The target is a transporter from Pseudomonadota.

Target sequence: MTAQEPRPSPDPDNPAAQDAKAPPAARPAQPHNPLHGVTLEAMVVALADYFGWQELGERIPVRCFQSDPSVSSSLKFLRKTPWAREKVESLYLFMLRDQRRNAQDSH

Starting sequence of the 63-residue minibinder: SLSPAEERFIRRELKALVRDLKADGFPKEDVRDGAYGYVKNYPNKGYYEEKKKIAEEVLEELQ

In silico complex, binder last:
Amino acid sequence: MTAQEPRPSPDPDNPAAQDAKAPPAARPAQPHNPLHGVTLEAMVVALADYFGWQELGERIPVRCFQSDPSVSSSLKFLRKTPWAREKVESLYLFMLRDQRRNAQDSH
Amino acid sequence: SLSPAEERFIRRELKALVRDLKADGFPKEDVRDGAYGYVKNYPNKGYYEEKKKIAEEVLEELQ
Repeated sequence: MTAQEPRPSPDPDNPAAQDAKAPPAARPAQPHNPLHGVTLEAMVVALADYFGWQELGERIPVRCFQSDPSVSSSLKFLRKTPWAREKVESLYLFMLRDQRRNAQDSH
Repeated sequence: SLSPAEERFIRRELKALVRDLKADGFPKEDVRDGAYGYVKNYPNKGYYEEKKKIAEEVLEELQ
């Protein structure tokens, strides 16, 4: 089963018709974008605080989370690696949902 | 199999990624992990072995 993952986010192939370059005008503002205004640094800080570096590196297995991890070393790799940034963004969104669900279910 | 157009796209993206990582001084392990991660996380999941072969070719070419 090679097509297990749903494709909820846009991918670079969908805009391929227009795209060799990144003159991607900022997308139209979307008031329900949960990542609006959240920097990559803020996401990494939050994920490291919530999961810890060990679990973060287990969930996203890149060396910057597994070998002598820090926020600054992670940002260096993530800024160059779009697929890894997408993994971070997805896990951050998962964390936000998990936090909300846990707050609602706490007694 | 991958279309010629998608193969050219993936190869171009992999070359750009590998060149960027090498230019920033990342060790070979990070460059390899970056390239293989691109393929593993590519949105169209079909033809994994063909995409992986492209990544291996790019890594060897730019080593």

All structures and effects on binding described here come from computation rather than experiment.

The first step is P43->H, at a binder loop proline that only grazes target P12. The variant is a poorer predicted binder, so the starting design remains the current lead. No reliable complex is obtained; the rigid proline may help shape the loop.

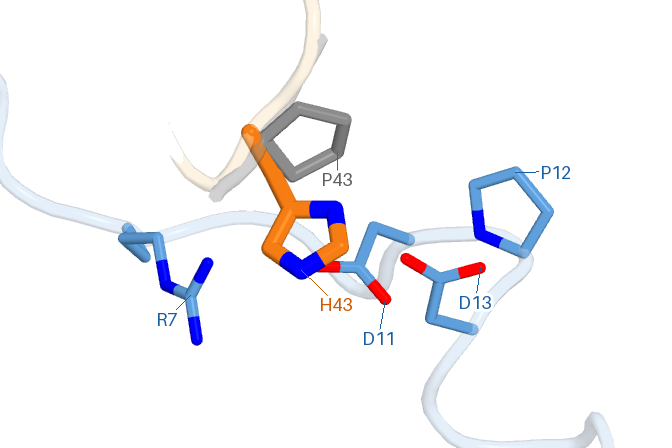
Binder mutation P43->H, overlaid on the earlier pose, with the old side chain in gray, the new one in orange and target R7, D11, P12 and D13 in blue. In every panel, a dashed line is a polar contact in that particular model; some don't hold up in repeat predictions, and the text doesn't count them.

D33->E lengthens a helix 2 side chain that scarcely reaches target R63 and W83. Predicted affinity is much higher, and the variant becomes the current lead. In a shifted pose, E33 lies against target V62, R63 and F77 and hydrogen-bonds to the R63 backbone, although binder D30 stops packing against R63. The extra methylene probably brings the carboxylate within reach of that backbone.

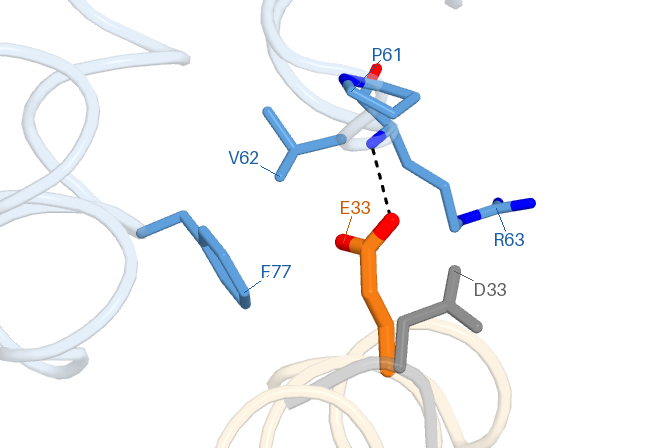
D33->E beside target P61, V62, R63 and F77.

The next step pairs the reversal E33->D with N41->W, at a helix 2 residue that rests on target W83 and hydrogen-bonds to K87. The pair strongly underperforms in silico and is dropped. The binder cannot be placed with confidence, and either the shorter acid or the bulky indole could be responsible.

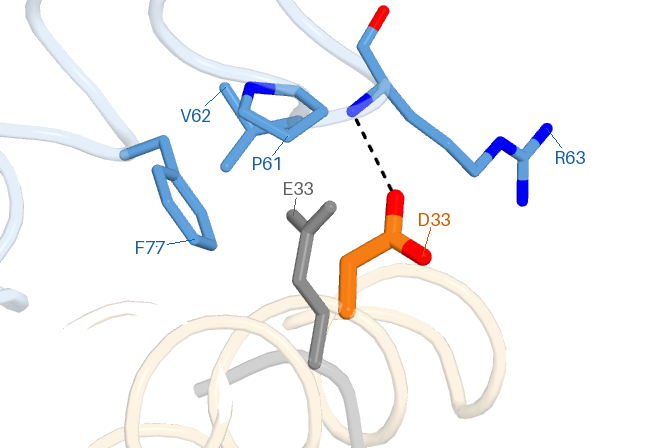
E33->D near target P61, V62, R63 and F77.

D30->F replaces a helix 2 aspartate that forms a salt bridge with target R63. Predicted affinity is about the same, and the current lead stands. F30 contacts target R63, C64 and F77, while binder D24 loses its packing against K80. The new nonpolar contact may just offset these losses.

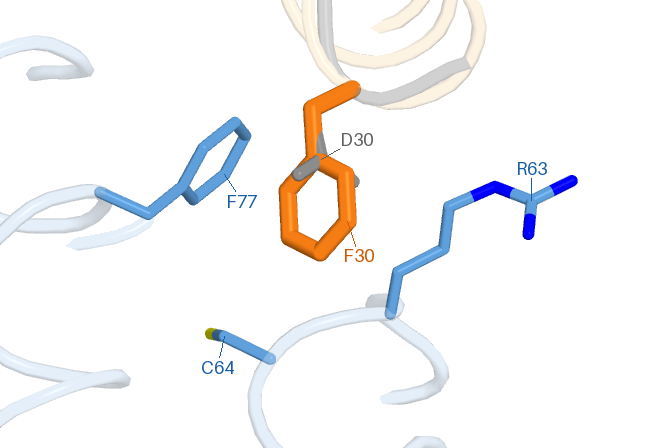
D30->F with target R63, C64 and F77.

E33->Q removes the charge from the residue that meets target V62, F77 and R63, including the R63 backbone. The mutation is computed to be highly unfavorable and is not kept. Q33 hydrogen-bonds to the backbone of target P61 and R63 and lies against V62 and W83, leaving F77; binder D24 again loses its packing against K80. Hydrogen bonding alone seems insufficient, and a negative charge near R63 may matter.

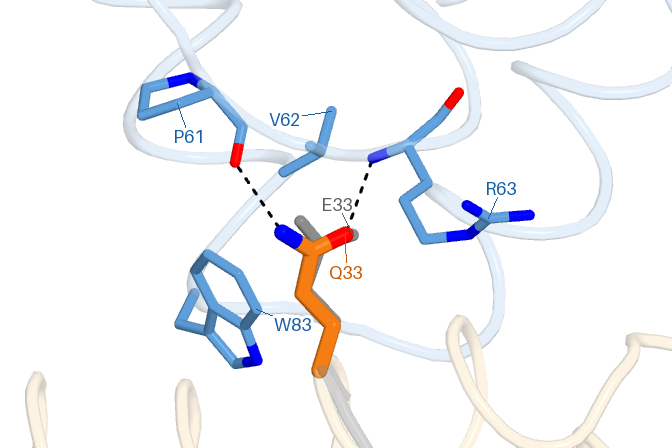
E33->Q among target P61, V62, R63 and W83.

D30->W and N41->D together alter the binder's salt bridge to target R63 and its contacts with W83 and K87. This variant is predicted to bind much worse and is set aside. W30 covers target R63, C64 and F77, and D41 forms a salt bridge with K87, but binder E33 loses contact with F77. The indole may crowd its neighbor, though neither mutation is tested alone.

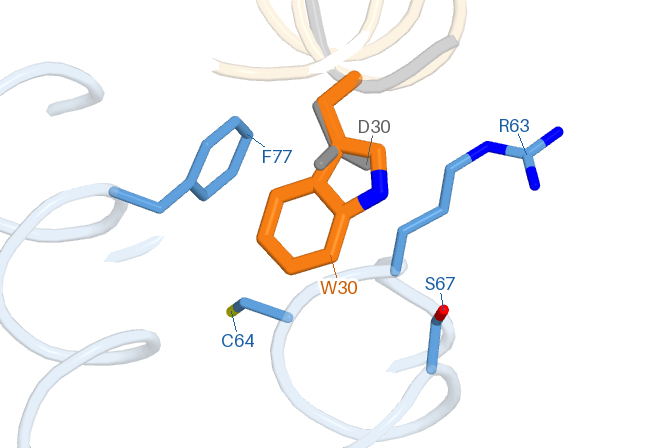
D30->W with target R63, C64, S67 and F77.

F26->Y adds a hydroxyl to a binder loop residue that sits against target K76 and F77. Predicted affinity is much lower, and the current lead is unchanged. No dependable pose emerges, so it is only an inference that the site lacks room for a longer, more polar side chain.

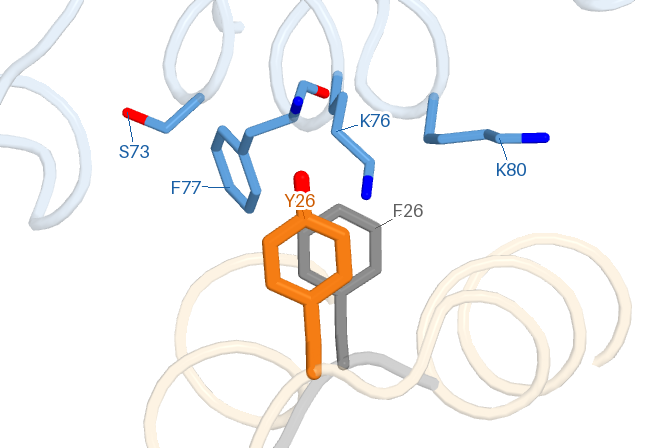
F26->Y near target S73, K76, F77 and K80.

G34->F places a ring on a helix 2 residue that makes a backbone hydrogen bond with target W83. The result is a far poorer predicted binder, and glycine stays. The modelled complex is uncertain, but glycine plausibly allows a close approach that phenylalanine blocks.

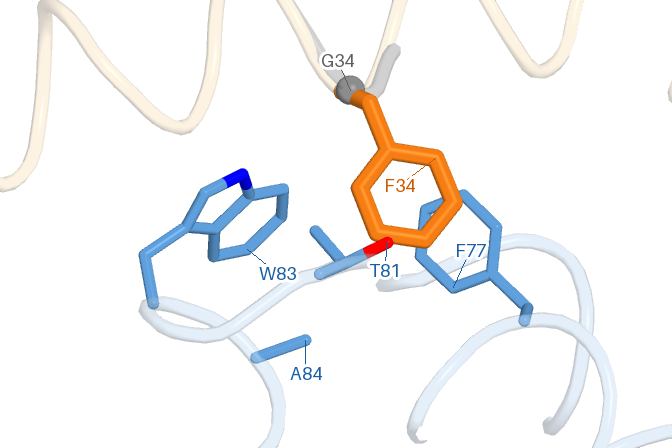
G34->F overlaid on the earlier pose, with target F77, T81, W83 and A84.

F26->V exchanges the ring against target K76 and F77 for a small branched side chain. The variant outperforms the current lead in silico and replaces it. V26 keeps both contacts as the binder shifts: binder D20 now meets target K80, and binder D30 meets R63 and F77, while E33 leaves F77. A compact residue may let the neighboring helices settle more favorably, which also fits the tyrosine result.

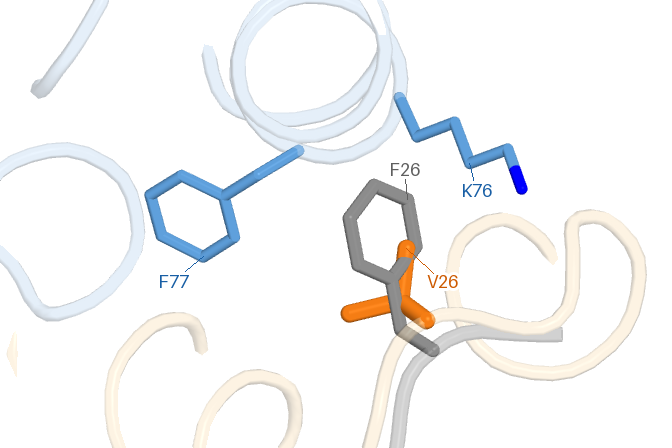
F26->V beside target K76 and F77.

E33->D, now made alone, shortens the residue that contacts target V62 and R63 and bonds to the R63 backbone. It is computed to be strongly unfavorable, so glutamate is retained. D33 preserves the backbone bond but rests on target F77 instead of V62 and R63. The shorter acid probably reaches that backbone only from a less suitable pose.

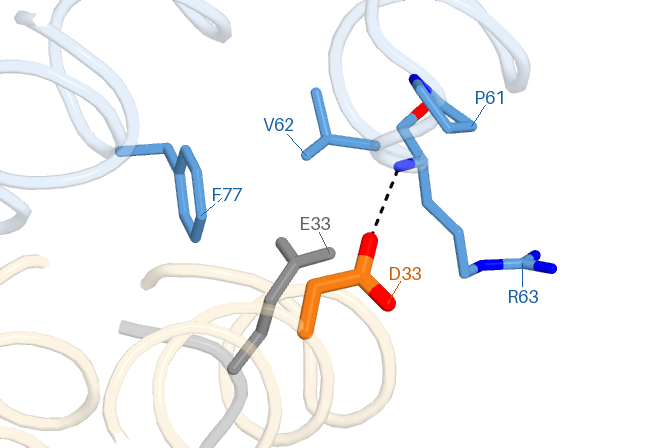
E33->D with target P61, V62, R63 and F77.

D20->S changes a helix 1 residue lying against target K80, and the accompanying G46->S changes a loop residue with no persistent target contact. Predicted affinity is higher, and both mutations enter the current lead. The pose adjusts, with S20 still against K80 and S46 still without a steady partner. These contacts do not explain the gain, and neither mutation can be credited separately.

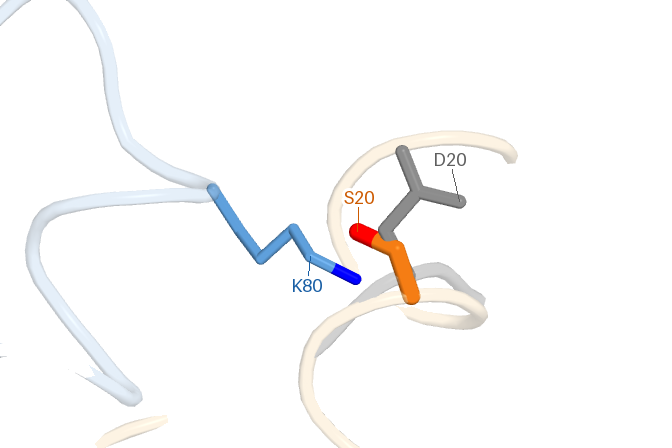
D20->S beside target K80.

L21->W enlarges a helix 1 residue nestled against target F77 and K80. The variant is predicted to bind far worse and is discarded. W21 leaves F77 for target K80 and T81, hydrogen-bonding to the K80 backbone and to T81, while binder N41 loses its bond to K87. The indole seems too large for the space leucine fills.

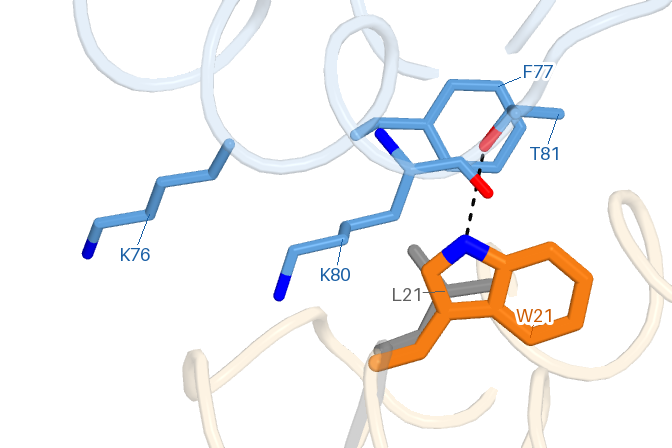
L21->W among target K76, F77, K80 and T81.

D30->F returns in the current lead, where the aspartate both packs against target R63 and pairs with its charge. This time predicted affinity is lower, and D30 stays. F30 touches target R63, C64, S67 and F77. The aspartate may be better seated in this background, making its salt bridge costlier to give up.

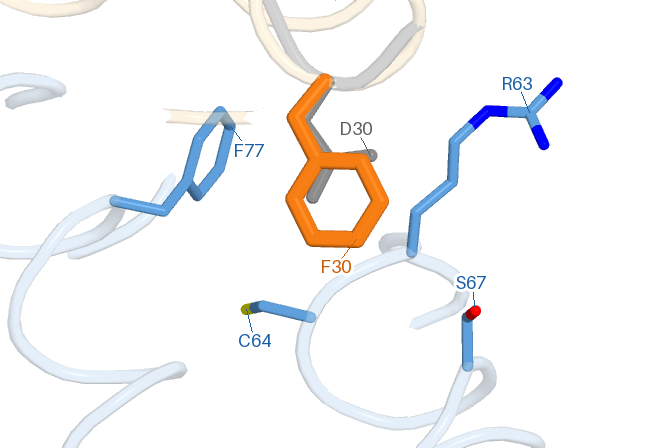
D30->F with target R63, C64, S67 and F77.

D24->E extends the binder's salt-bridge partner for target K80, while N41->D alters the residue contacting target W83 and K87. The pair is computed to be roughly neutral and is not adopted. E24 keeps the salt bridge and packs against K80. D41 has no stable contact, but binder E33 and Y42 now meet W83, so gains and losses may cancel.

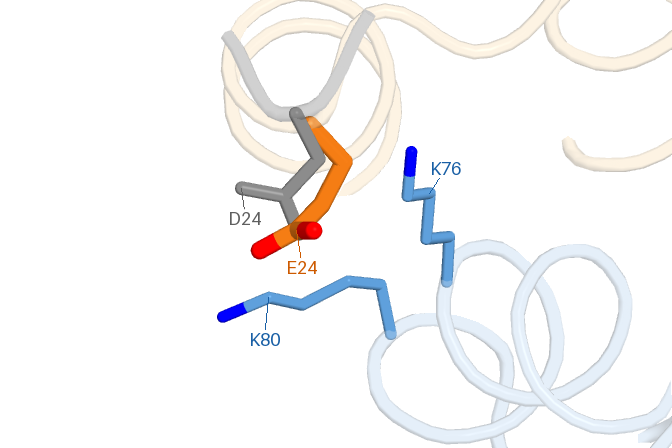
D24->E near target K76 and K80.

L21->E puts a charge in place of the leucine against target F77 and K80. The variant underperforms by a wide margin in silico and is rejected. It gives no trustworthy pose. Even with a lysine nearby, a carboxylate is probably a poor substitute for nonpolar contact with F77.

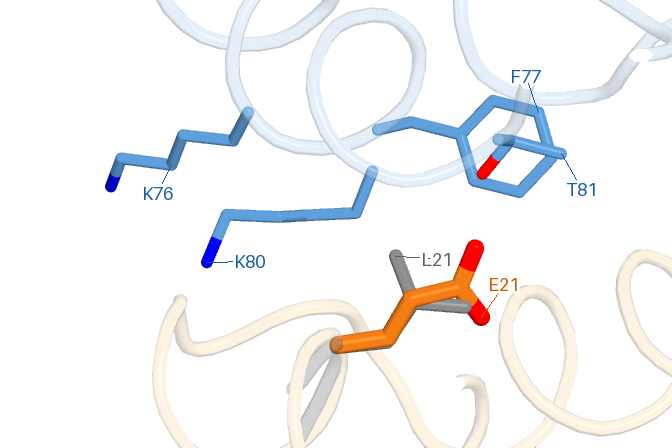
L21->E overlaid on the earlier pose, with target K76, F77, K80 and T81.

E33->D is repeated with both new serines present, at a glutamate that still contacts target V62, R63 and the R63 backbone. Predicted affinity is again much lower, and E33 remains. D33 holds the backbone bond and touches R63 and F77, but not V62. Binder S20 and D30 lose their packing against target K80 and R63, respectively, suggesting that the shorter reach pulls other contacts out of place.

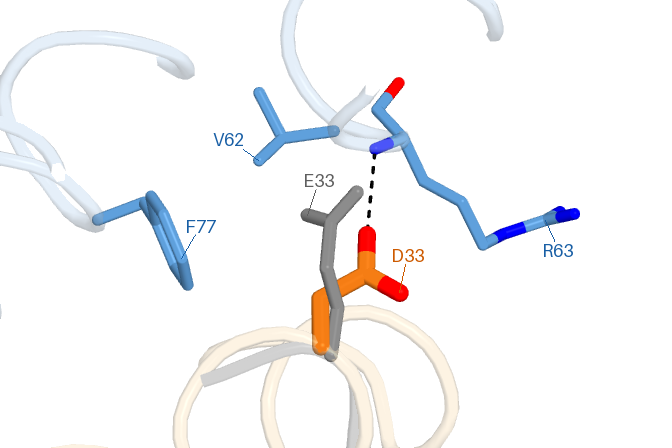
E33->D beside target V62, R63 and F77.

Y38->F removes the hydroxyl from a helix 2 residue that only brushes target W83. The variant is predicted to bind about as well as the current lead, which is kept. F38 makes the same marginal contact, so the hydroxyl appears to contribute little.

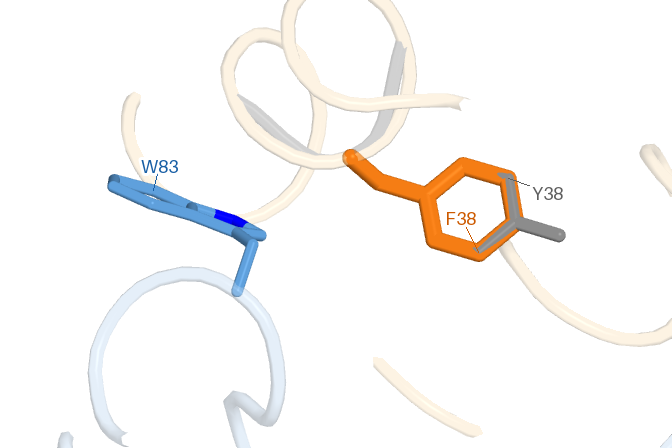
Y38->F near target W83.

E6->L and F9->Q both fall in binder helix 1, where E6 has no lasting target contact and F9 leans on target T2. Predicted affinity is essentially unchanged, and neither is carried forward. L6 grazes target N14, and Q9 hydrogen-bonds to it. One peripheral contact may simply replace another.

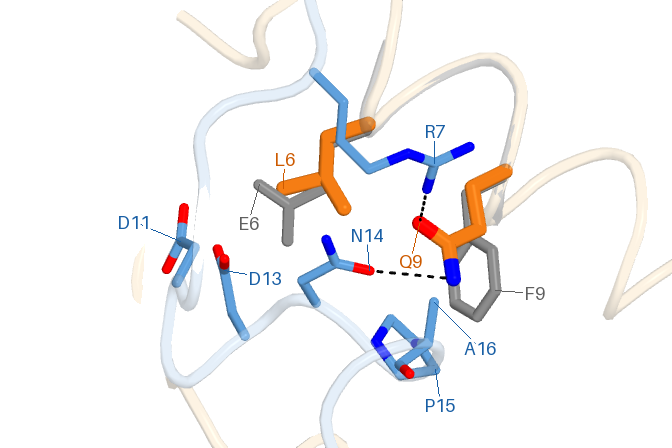
F9->Q and E6->L with target R7, D11, D13, N14, P15 and A16.

E6->Q, at that same unengaged position, is combined with P43->T, at the loop proline that now lightly touches target Q4. The pair is computed to be very unfavorable and is dropped. Neither new residue steadily contacts the target, but binder Y42 gains contacts with target P82, W83 and E86. Losing the proline may rearrange the loop, consistent with P43->H, although an effect of E6->Q is not excluded.

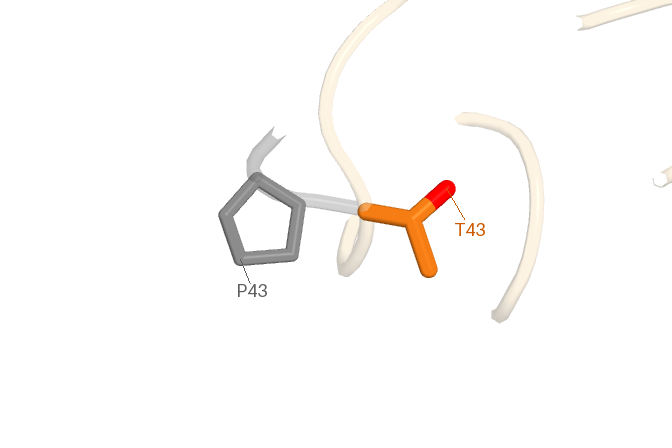
P43->T, with no target residue close enough to be drawn.

The best design carries D20->S, F26->V, D33->E and G46->S, and it is predicted to bind far better than the starting design, with a confidently modelled interface.

Final sequence: SLSPAEERFIRRELKALVRSLKADGVPKEDVREGAYGYVKNYPNKSYYEEKKKIAEEVLEELQ

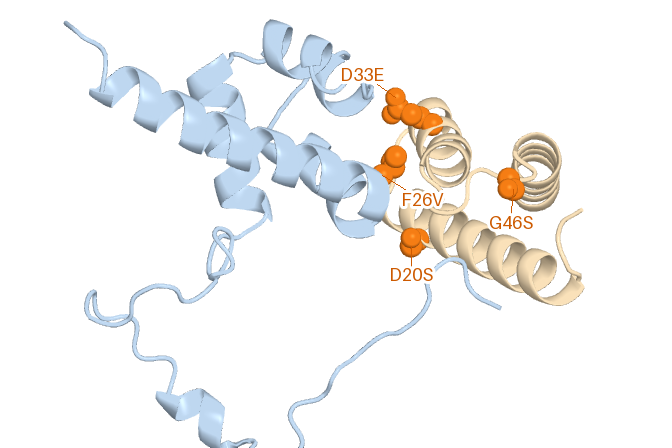
The final complex, with the target in pale blue, the binder in pale orange and the side chains that differ from the start as orange spheres.

Against this target, the predictions favor compact nonpolar residues on F77, flanked by acids facing R63 and K80. The clearest preference is glutamate at binder position 33, which has both the charge and the reach for target V62 and R63; aspartate and glutamine fare much worse. Binder E29 and D30 also engage R63, and a ring at position 30 brings no predicted gain. Leucine at 21 and valine at 26 suit the surface formed by target K76, F77 and K80, with an acid at 24 pairing with K80. Serines at 20 and 46 are supported only as a pair. Binder G34 and N41 meet target W83, and N41 also bonds to K87, whereas positions 9 and 38 appear more tolerant. The predictions argue against tryptophan or glutamate at 21, tyrosine at 26, bulk at 34 and, less certainly, replacing the proline at 43.